# Reading the interface of a minibinder for glutamyl-tRNA amidotransferase

The target is glutamyl-tRNA amidotransferase, or possibly one domain of it: MSTLKQTLKSDVIAHMKAGNKIALTTVRNVLGEIETREKGGKTPIEFDDAQVTTLLQKEAAKRRETAAIYTEAGEPDRAAAEVSEAEVIEAYLPQPLNAEEAAAIVDRIITGLEAEQGALSMKQMGQAMKPITAEIAGRFDGKAISEMVRKRLQ

Its site is mostly helical and mixes charged side chains with uncharged ones.

The starting design is a 69-residue minibinder: SLPARALAAIDRLAAQGPGVDEREIRATFEANPELVATAQTLVRKLRALGRLDPRIAEKFERVLGDLAS

This is the structural model for those sequences.
């Protein structure tokens, strides 16, 4: 069984005891969706951590899209409720980086490469991108990362 | 705004539950044809996001599809 799925199951009990209704409802809903997907094909399967993570990303994104709809329609309380649910789900996912955190990783990695092999230029753009992308691991926008690297290498 | 008006119409009609009358849906959007495209988009999104009962969404999609054609 997925370690992440086990954590979600344990957290249902914890949210129930704490009286956290939004978190309880949200975690129950995503567990139900996982189980539906595990049983929905012709052959039952058991999700691993990567499959659970992908489902959680989709479920959080759905709620943020719904929030945007309600915001545009002048329904701020309904939008806030959707965001609260999305935040519960996102707490189980890797933390996204802000621009300052991403820039610090970019600068640290390029500085380290330069210490080992001399000044880098745009000719080494791809060489620099590999370790940066590996460390950031999807926690920041890839196009913005590319722009930061270009700016740093000019 | 069109999104606010379309959502209000959807909410009012959907509040009747899965038994909502397609004729009432049709009358509403025939009276407000400027809302049809926005309502189609909203219904599809809300259904896909699990925020609109599929039985209700199907009725909206049938009527709005007719009116958009």
């Amino acid at each position: 069984m997925s370690t992440l799925k086990q954590t979600l199951k344990s957290d249902v009990i914890a949210h129930m005891k704490a009286g956290n209704k939004i978190a309880l409802t949200t975690v129950r809903n995503v567990l139900g969706e996982i189980e539906t997907r595990e049983k929905g094909g012709k052959t039952p399967i058991e999700f691993d951590d990567a499959q659970v993570t992908t489902l959680l990303q989709k479920e959080a994104a759905k709620r943020r899209e719904t929030a945007a709809i309600y915001t545009e329609a002048g329904e701020p309380d309904r939008a806030a409720a959707e965001v609260s649910e999305a935040e519960v789900i996102e707490a189980y996912l890797p933390q996204p980086l802000n621009a300052e955190e991403a820039a610090a990783i970019v600068d640290r990695i390029i500085t380290g490469l330069e210490a080992e092999q001399g000044a880098l230029s745009m000719k080494q753009m791809g060489q620099a991108m590999k370790p940066i992308t590996a460390e950031i691991a999807g926690r920041f926008d890839g196009k913005a990362i590319s722009e930061m690297v270009r700016k740093r290498l000019q | 705004s069109l999104p606010a008006r379309a959502l209000a119409a959807i909410d009012r009609l959907a509040a009747q539950g899965p038994g909502v009358d397609e004729r009432e849906i049709r009358a509403t959007f025939e009276a407000n044809p400027e809302l049809v495209a926005t309502a189609q988009t909203l219904v599809r999104k809300l259904r896909a996001l699990g925020r609109l009962d599929p039985r209700i969404a199907e009725k909206f999609e049938r009527v709005l599809g007719d009116l958009a054609s």

All structures and binding effects here are computed rather than measured, so they may be mistaken. Each mutant is made from, and compared with, the working design, meaning the best so far.

## 1. Leu7 to Pro, Arg51 to Val

Leu7, in the binder's first helix, rests against target Tyr70 and Ala73. Binder Arg51, in a loop, forms salt bridges with target Glu82 and Glu85. Is a mutant with Pro7 and Val51 a stronger binder?

No, it is predicted to be weaker, and it has no reliable bound pose. Proline may disturb the helix and valine cannot pair with acids, but the two effects cannot be separated.

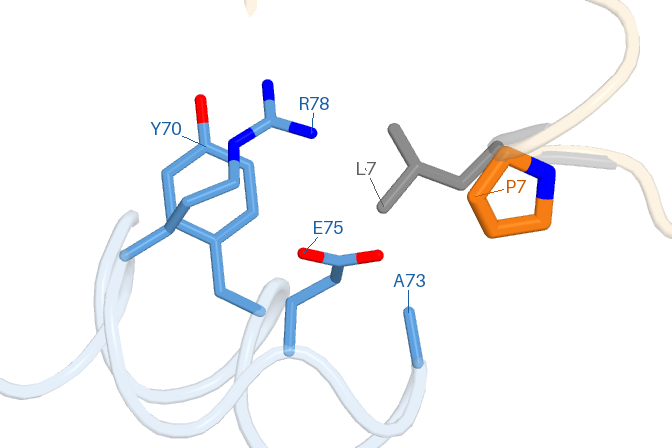
Leu7 to Pro, overlaid on the earlier pose, with the old side chain gray, the new one orange, and target Tyr70, Ala73, Glu75 and Arg78 blue. The close-ups each come from a single predicted structure, whose polar contacts are dashed; the discussion ignores those that don't recur across predictions.

## 2. Leu7 to Asn, Leu46 to Tyr

Binder Leu7 shares target Tyr70 with Leu46, in the binder's third helix. With asparagine and tyrosine in their places, is the mutant going to bind worse?

Yes, far worse in the prediction, and its placement is uncertain. Asparagine may be too polar for this patch, tyrosine too bulky, or both.

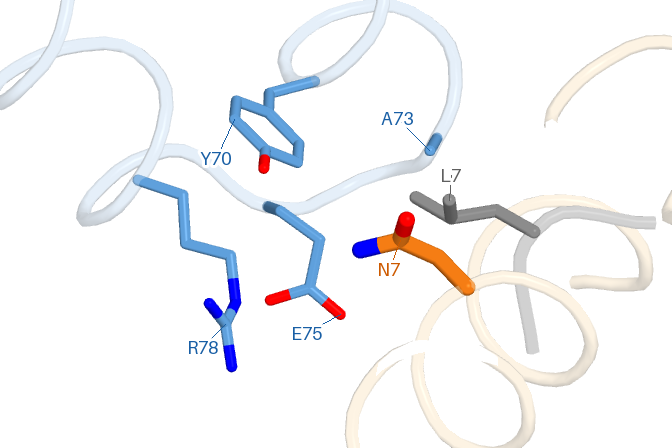
Leu7 to Asn beside target Tyr70, Ala73, Glu75 and Arg78.

## 3. Asp11 to Leu, Leu46 to Met

Asp11, in the binder's first helix, pairs with target Arg78, while binder Leu46 touches target Tyr70. Could Leu11 and Met46 give a tighter hold?

Yes, the modelled hold is tighter, and both edits enter the working design. Leu11 lies against Arg78, and Met46 only grazes Tyr70. These contacts do not readily explain the gain, and neither edit can take sole credit.

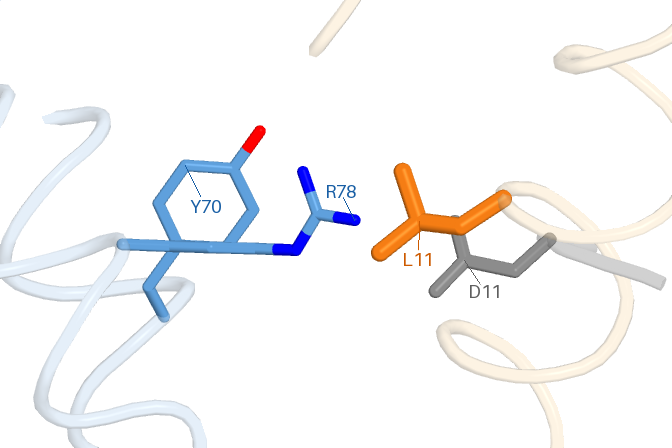
Asp11 to Leu beside target Tyr70 and Arg78.

## 4. Pro3 to Val

Pro3, early in the binder's first helix, hardly reaches target Glu72 and Ala73. Is the valine mutant worth pursuing for binding?

Yes, it is expected to bind better, so Val3 stays. It settles against both target residues, probably filling space that proline leaves open.

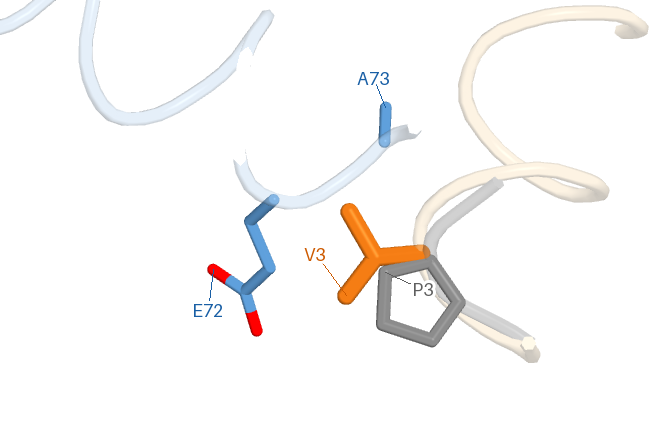
Pro3 to Val beside target Glu72 and Ala73.

## 5. Ala37 to Pro

Ala37, in the binder's third helix, has no lasting contact with the target. Would a proline mutant outcompete the working design?

Plausibly not; they look evenly matched in the prediction, and Ala37 remains. Proline also stays clear of the target, so any strain in the helix apparently spares the interface.

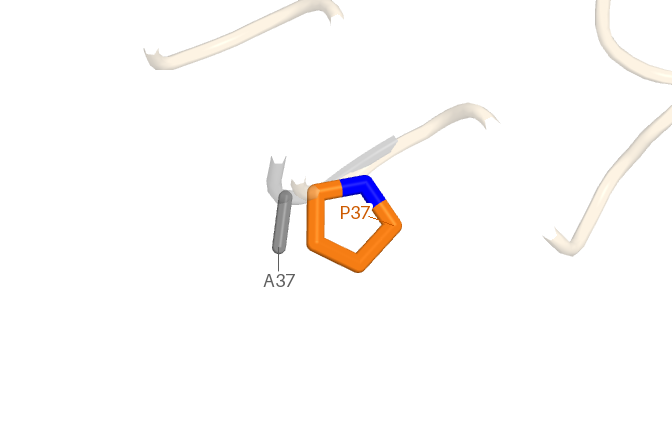
Ala37 to Pro, with no target residue near enough to draw.

## 6. Ala48 to Arg

Ala48, in the binder's third helix, just brushes target Lys62. Is the arginine mutant a stronger binder?

Yes, it is predicted to be stronger, and Arg48 is carried forward. Its long, positive side chain forms a salt bridge with target Glu65, the likely source of the gain.

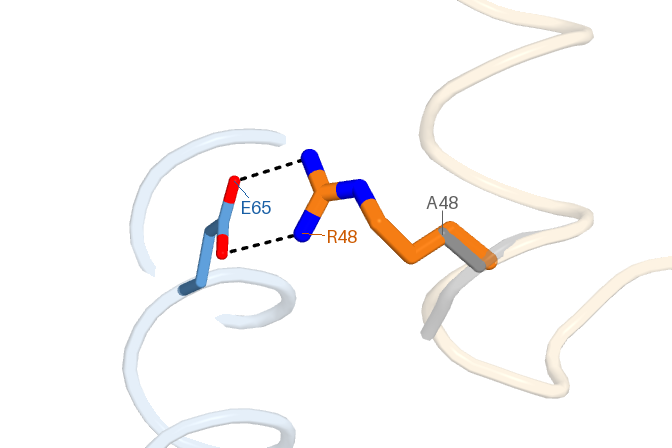
Ala48 to Arg beside target Glu65.

## 7. Ala4 to Gly

Ala4, in the binder's first helix, sits against target Ala73. Is the glycine mutant going to bind worse?

No, computed binding is about equal, and the working design is unchanged. Glycine scarcely meets Ala73, suggesting that the lost methyl group contributes little.

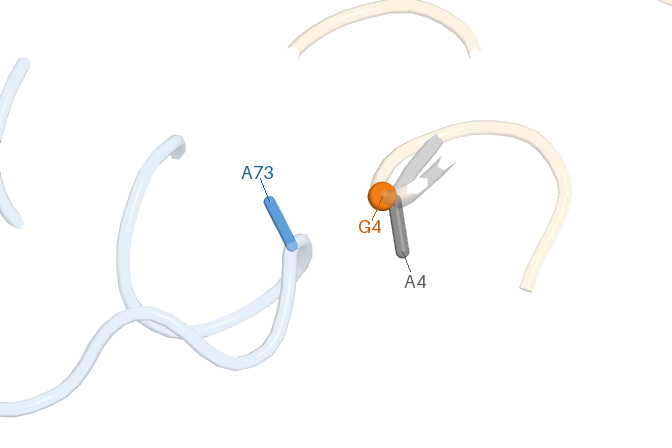
Ala4 to Gly beside target Ala73.

## 8. Leu7 to Lys, Leu42 to Met

Binder Leu7 covers target Tyr70 and Ala73, while Leu42, in the binder's third helix, skims target Ile69. Could Lys7 and Met42 tighten the hold?

No, the predicted hold is far looser, and no dependable pose emerges. Placing a charge against a largely nonpolar patch is a plausible cause, though Met42 may contribute.

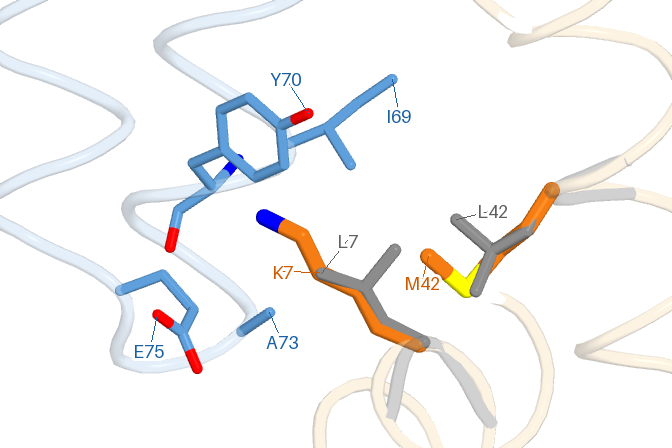
Leu7 to Lys and Leu42 to Met, overlaid on the earlier pose, with target Ile69, Tyr70, Ala73 and Glu75.

## 9. Ala4 to Gly, Arg51 to His

Binder Ala4 touches target Ala73. Binder Arg51 lies against target Thr66 and bridges to Glu82 and Glu85, despite the target's like-charged Arg63 nearby. Is a mutant with Gly4 and His51 worth pursuing?

No, it is expected to bind far worse. Gly4 grazes Ala73, and His51 touches and hydrogen-bonds to Thr66 but forms no salt bridge. Since Gly4 alone changes little, the lost charge pairing is the likely cause.

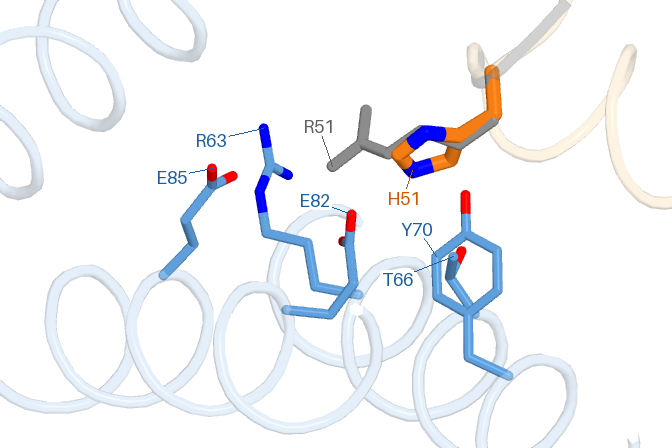
Arg51 to His among target Arg63, Thr66, Tyr70, Glu82 and Glu85.

## 10. Leu2 to Glu, Met46 to Leu

In the working design, neither Leu2, in the first helix, nor Met46 keeps steady contact with the target. Would a mutant with Glu2 and Leu46 outcompete it?

Plausibly not; their modelled binding is similar, and neither edit is kept. The new side chains do not engage the target either, which probably explains the tie.

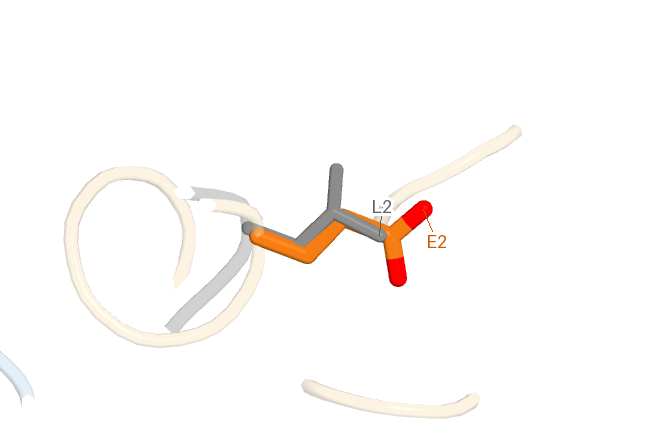
Leu2 to Glu, with no target residue close enough to show.

## 11. Val3 to Trp

Binder Val3 nestles against target Glu72 and Ala73. Is the tryptophan mutant a stronger binder?

No, it is computed to be weaker. Trp3 keeps the contact with Glu72 but loses Ala73, perhaps because its broad rings cannot fit where valine does.

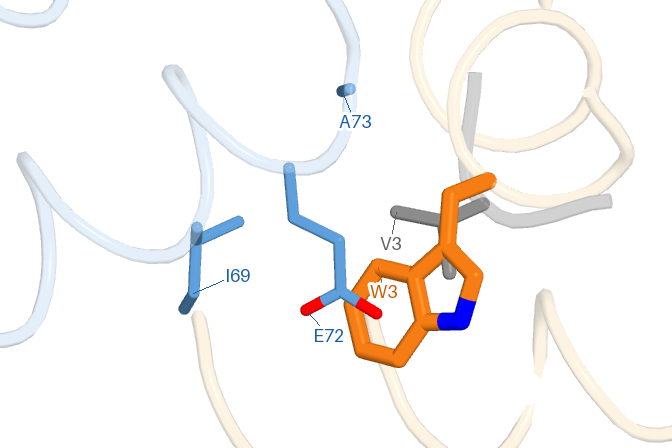
Val3 to Trp beside target Ile69, Glu72 and Ala73.

## 12. Ala4 to Gly, Leu11 to Asp

Binder Ala4 rests on target Ala73, and binder Leu11 now only brushes target Arg78. Is a mutant with Gly4 and Asp11 going to bind worse?

No, it is predicted to bind better, and both edits join the working design. Gly4 hardly meets Ala73, while Asp11 restores the salt bridge to Arg78. Gly4 alone is neutral, so that bridge probably supplies the gain. Mutant 3 improves while losing the same bridge, so its value may depend on the accompanying residues.

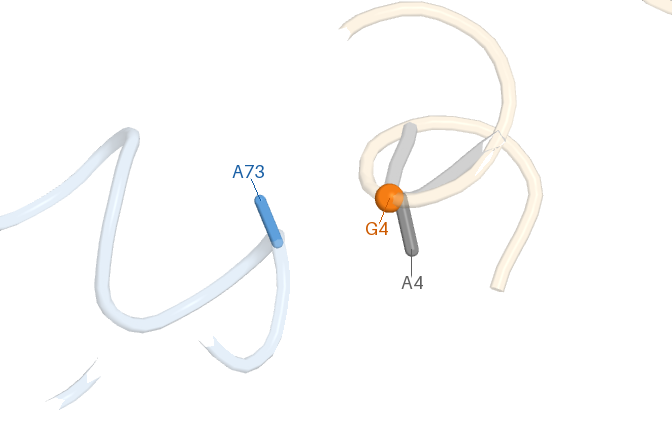
Ala4 to Gly next to target Ala73.

## 13. Val3 to Ile

Binder Val3 still contacts target Glu72 and Ala73. Could isoleucine give a tighter hold?

No, the modelled hold stays similar, and Val3 remains. Isoleucine meets the same residues, so its extra carbon seems to add little.

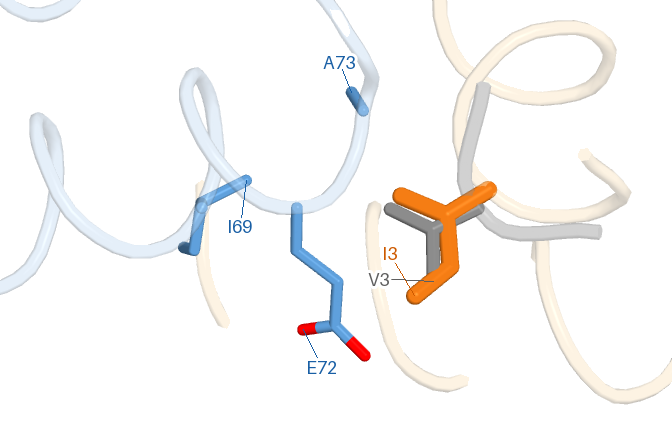
Val3 to Ile beside target Ile69, Glu72 and Ala73.

## 14. Arg51 to Tyr

Binder Arg51 now pairs with target Glu82 and leans on Thr66, still close to Arg63. Is the tyrosine mutant worth pursuing for binding?

No, its predicted binding is far worse, with no trustworthy pose. Tyrosine offers bulk but lacks the positive charge that this acidic spot appears to favor.

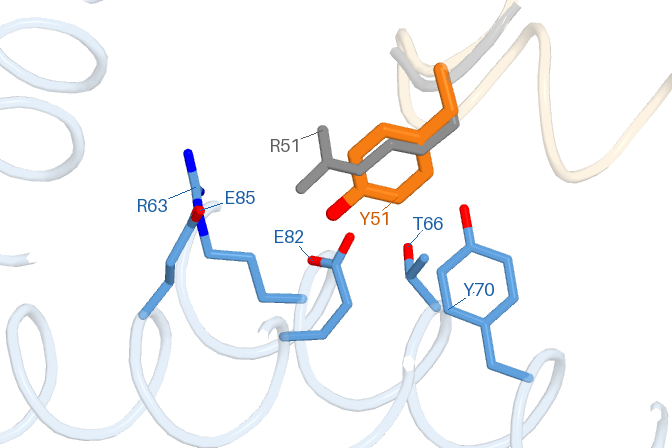
Arg51 to Tyr, overlaid on the earlier pose, with target Arg63, Thr66, Tyr70, Glu82 and Glu85.

## 15. Leu42 to Val, Arg51 to Tyr

Binder Leu42 now sits against target Ile69, and binder Arg51 bridges to target Glu82. Would a mutant with Val42 and Tyr51 outcompete the working design?

No, it is expected to lose by a wide margin. Tyr51 touches target Thr66 and Glu82 and hydrogen-bonds to the latter. Val42 loses Ile69, and binder Leu7 slips off target Ala73. A hydrogen bond seems a poor substitute for the salt bridge, though the reduced packing may also matter.

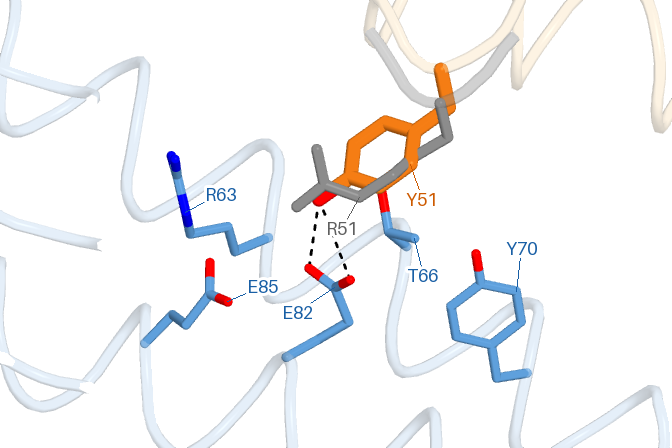
Arg51 to Tyr among target Arg63, Thr66, Tyr70, Glu82 and Glu85.

## 16. Asp11 to Lys, Leu49 to Tyr

Binder Asp11 pairs with target Arg78. Leu49, in the binder's third helix, fits against target Lys62, Glu65 and Thr66. Is a mutant with Lys11 and Tyr49 a stronger binder?

No, it is computed to be far weaker, and how it would dock is unclear. Lysine may repel Arg78 and tyrosine may crowd the target helix, but neither effect is isolated.

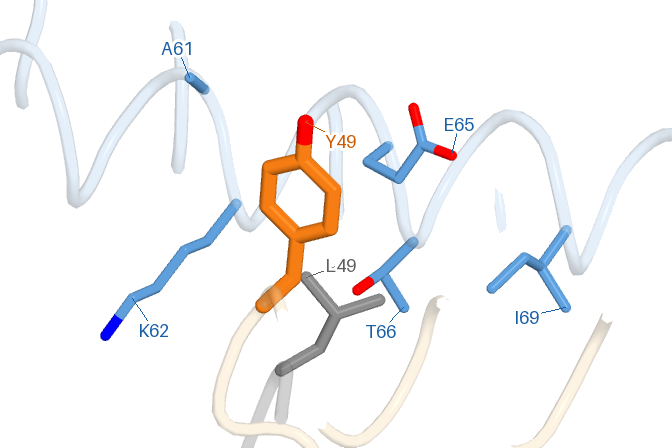
Leu49 to Tyr beside target Ala61, Lys62, Glu65, Thr66 and Ile69.

## 17. Arg51 to Gly

Binder Arg51 reaches from its loop to target Thr66 and Glu82. Is the glycine mutant going to bind worse?

Yes, far worse by prediction. Gly51 makes no lasting target contact, so losing both the salt bridge and the packing probably accounts for the drop.

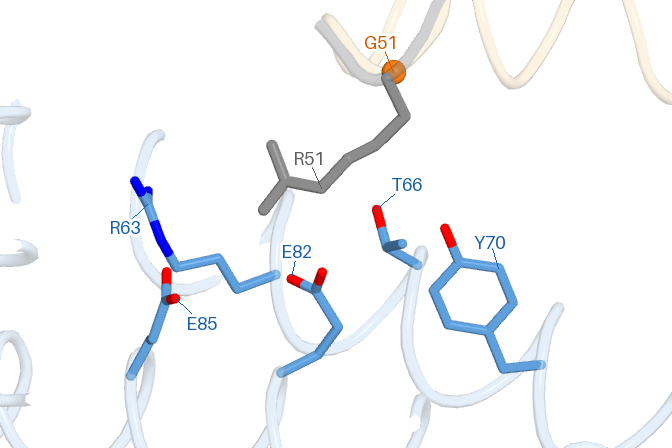
Arg51 to Gly with target Arg63, Thr66, Tyr70, Glu82 and Glu85.

## What this target wants

The best design overall is mutant 12, which is predicted to bind far better than the start and has a confidently modelled interface. Its net edits are Pro3 to Val, Ala4 to Gly, Leu46 to Met and Ala48 to Arg.

Its sequence is: SLVGRALAAIDRLAAQGPGVDEREIRATFEANPELVATAQTLVRKMRRLGRLDPRIAEKFERVLGDLAS

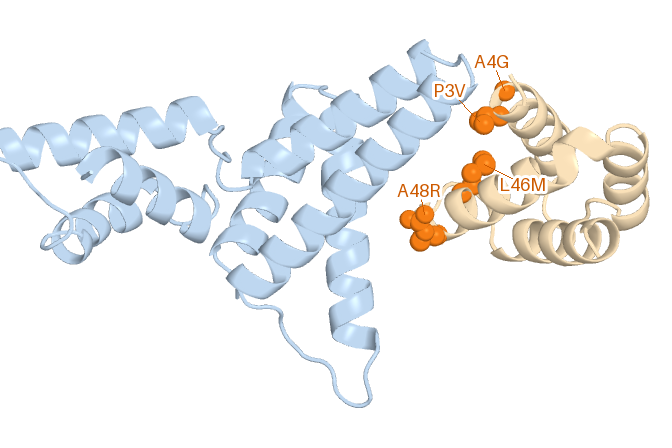
The whole final complex, with the target pale blue, the binder pale orange and side chains that differ from the start as orange spheres.

The predictions favor complementary charges around a patch of nonpolar packing. The clearest preference is for arginine at binder position 51, facing target Glu82, since every mutant that replaces it fares worse. Binder Arg48 suits target Glu65, and binder Asp11 suits target Arg78, at least in the later designs.

For packing, they favor a compact branched residue, valine or isoleucine, at binder position 3 against target Glu72 and Ala73. Binder Leu7 covers target Tyr70 and Ala73, binder Leu42 meets target Ile69, and binder Leu49 lies along target Lys62, Glu65 and Thr66, although the evidence for these leucines comes only from paired edits. Binder Lys45 also touches Ile69 and binder Ser1 hydrogen-bonds to the Glu72 backbone, but neither is varied. Binder positions 2, 4, 37 and 46 appear more tolerant.

The predictions argue against an uncharged residue at binder position 51 and tryptophan at 3. Less certainly, they also disfavor proline or polar residues at 7, a positive charge at 11, and tyrosine at 46 or 49.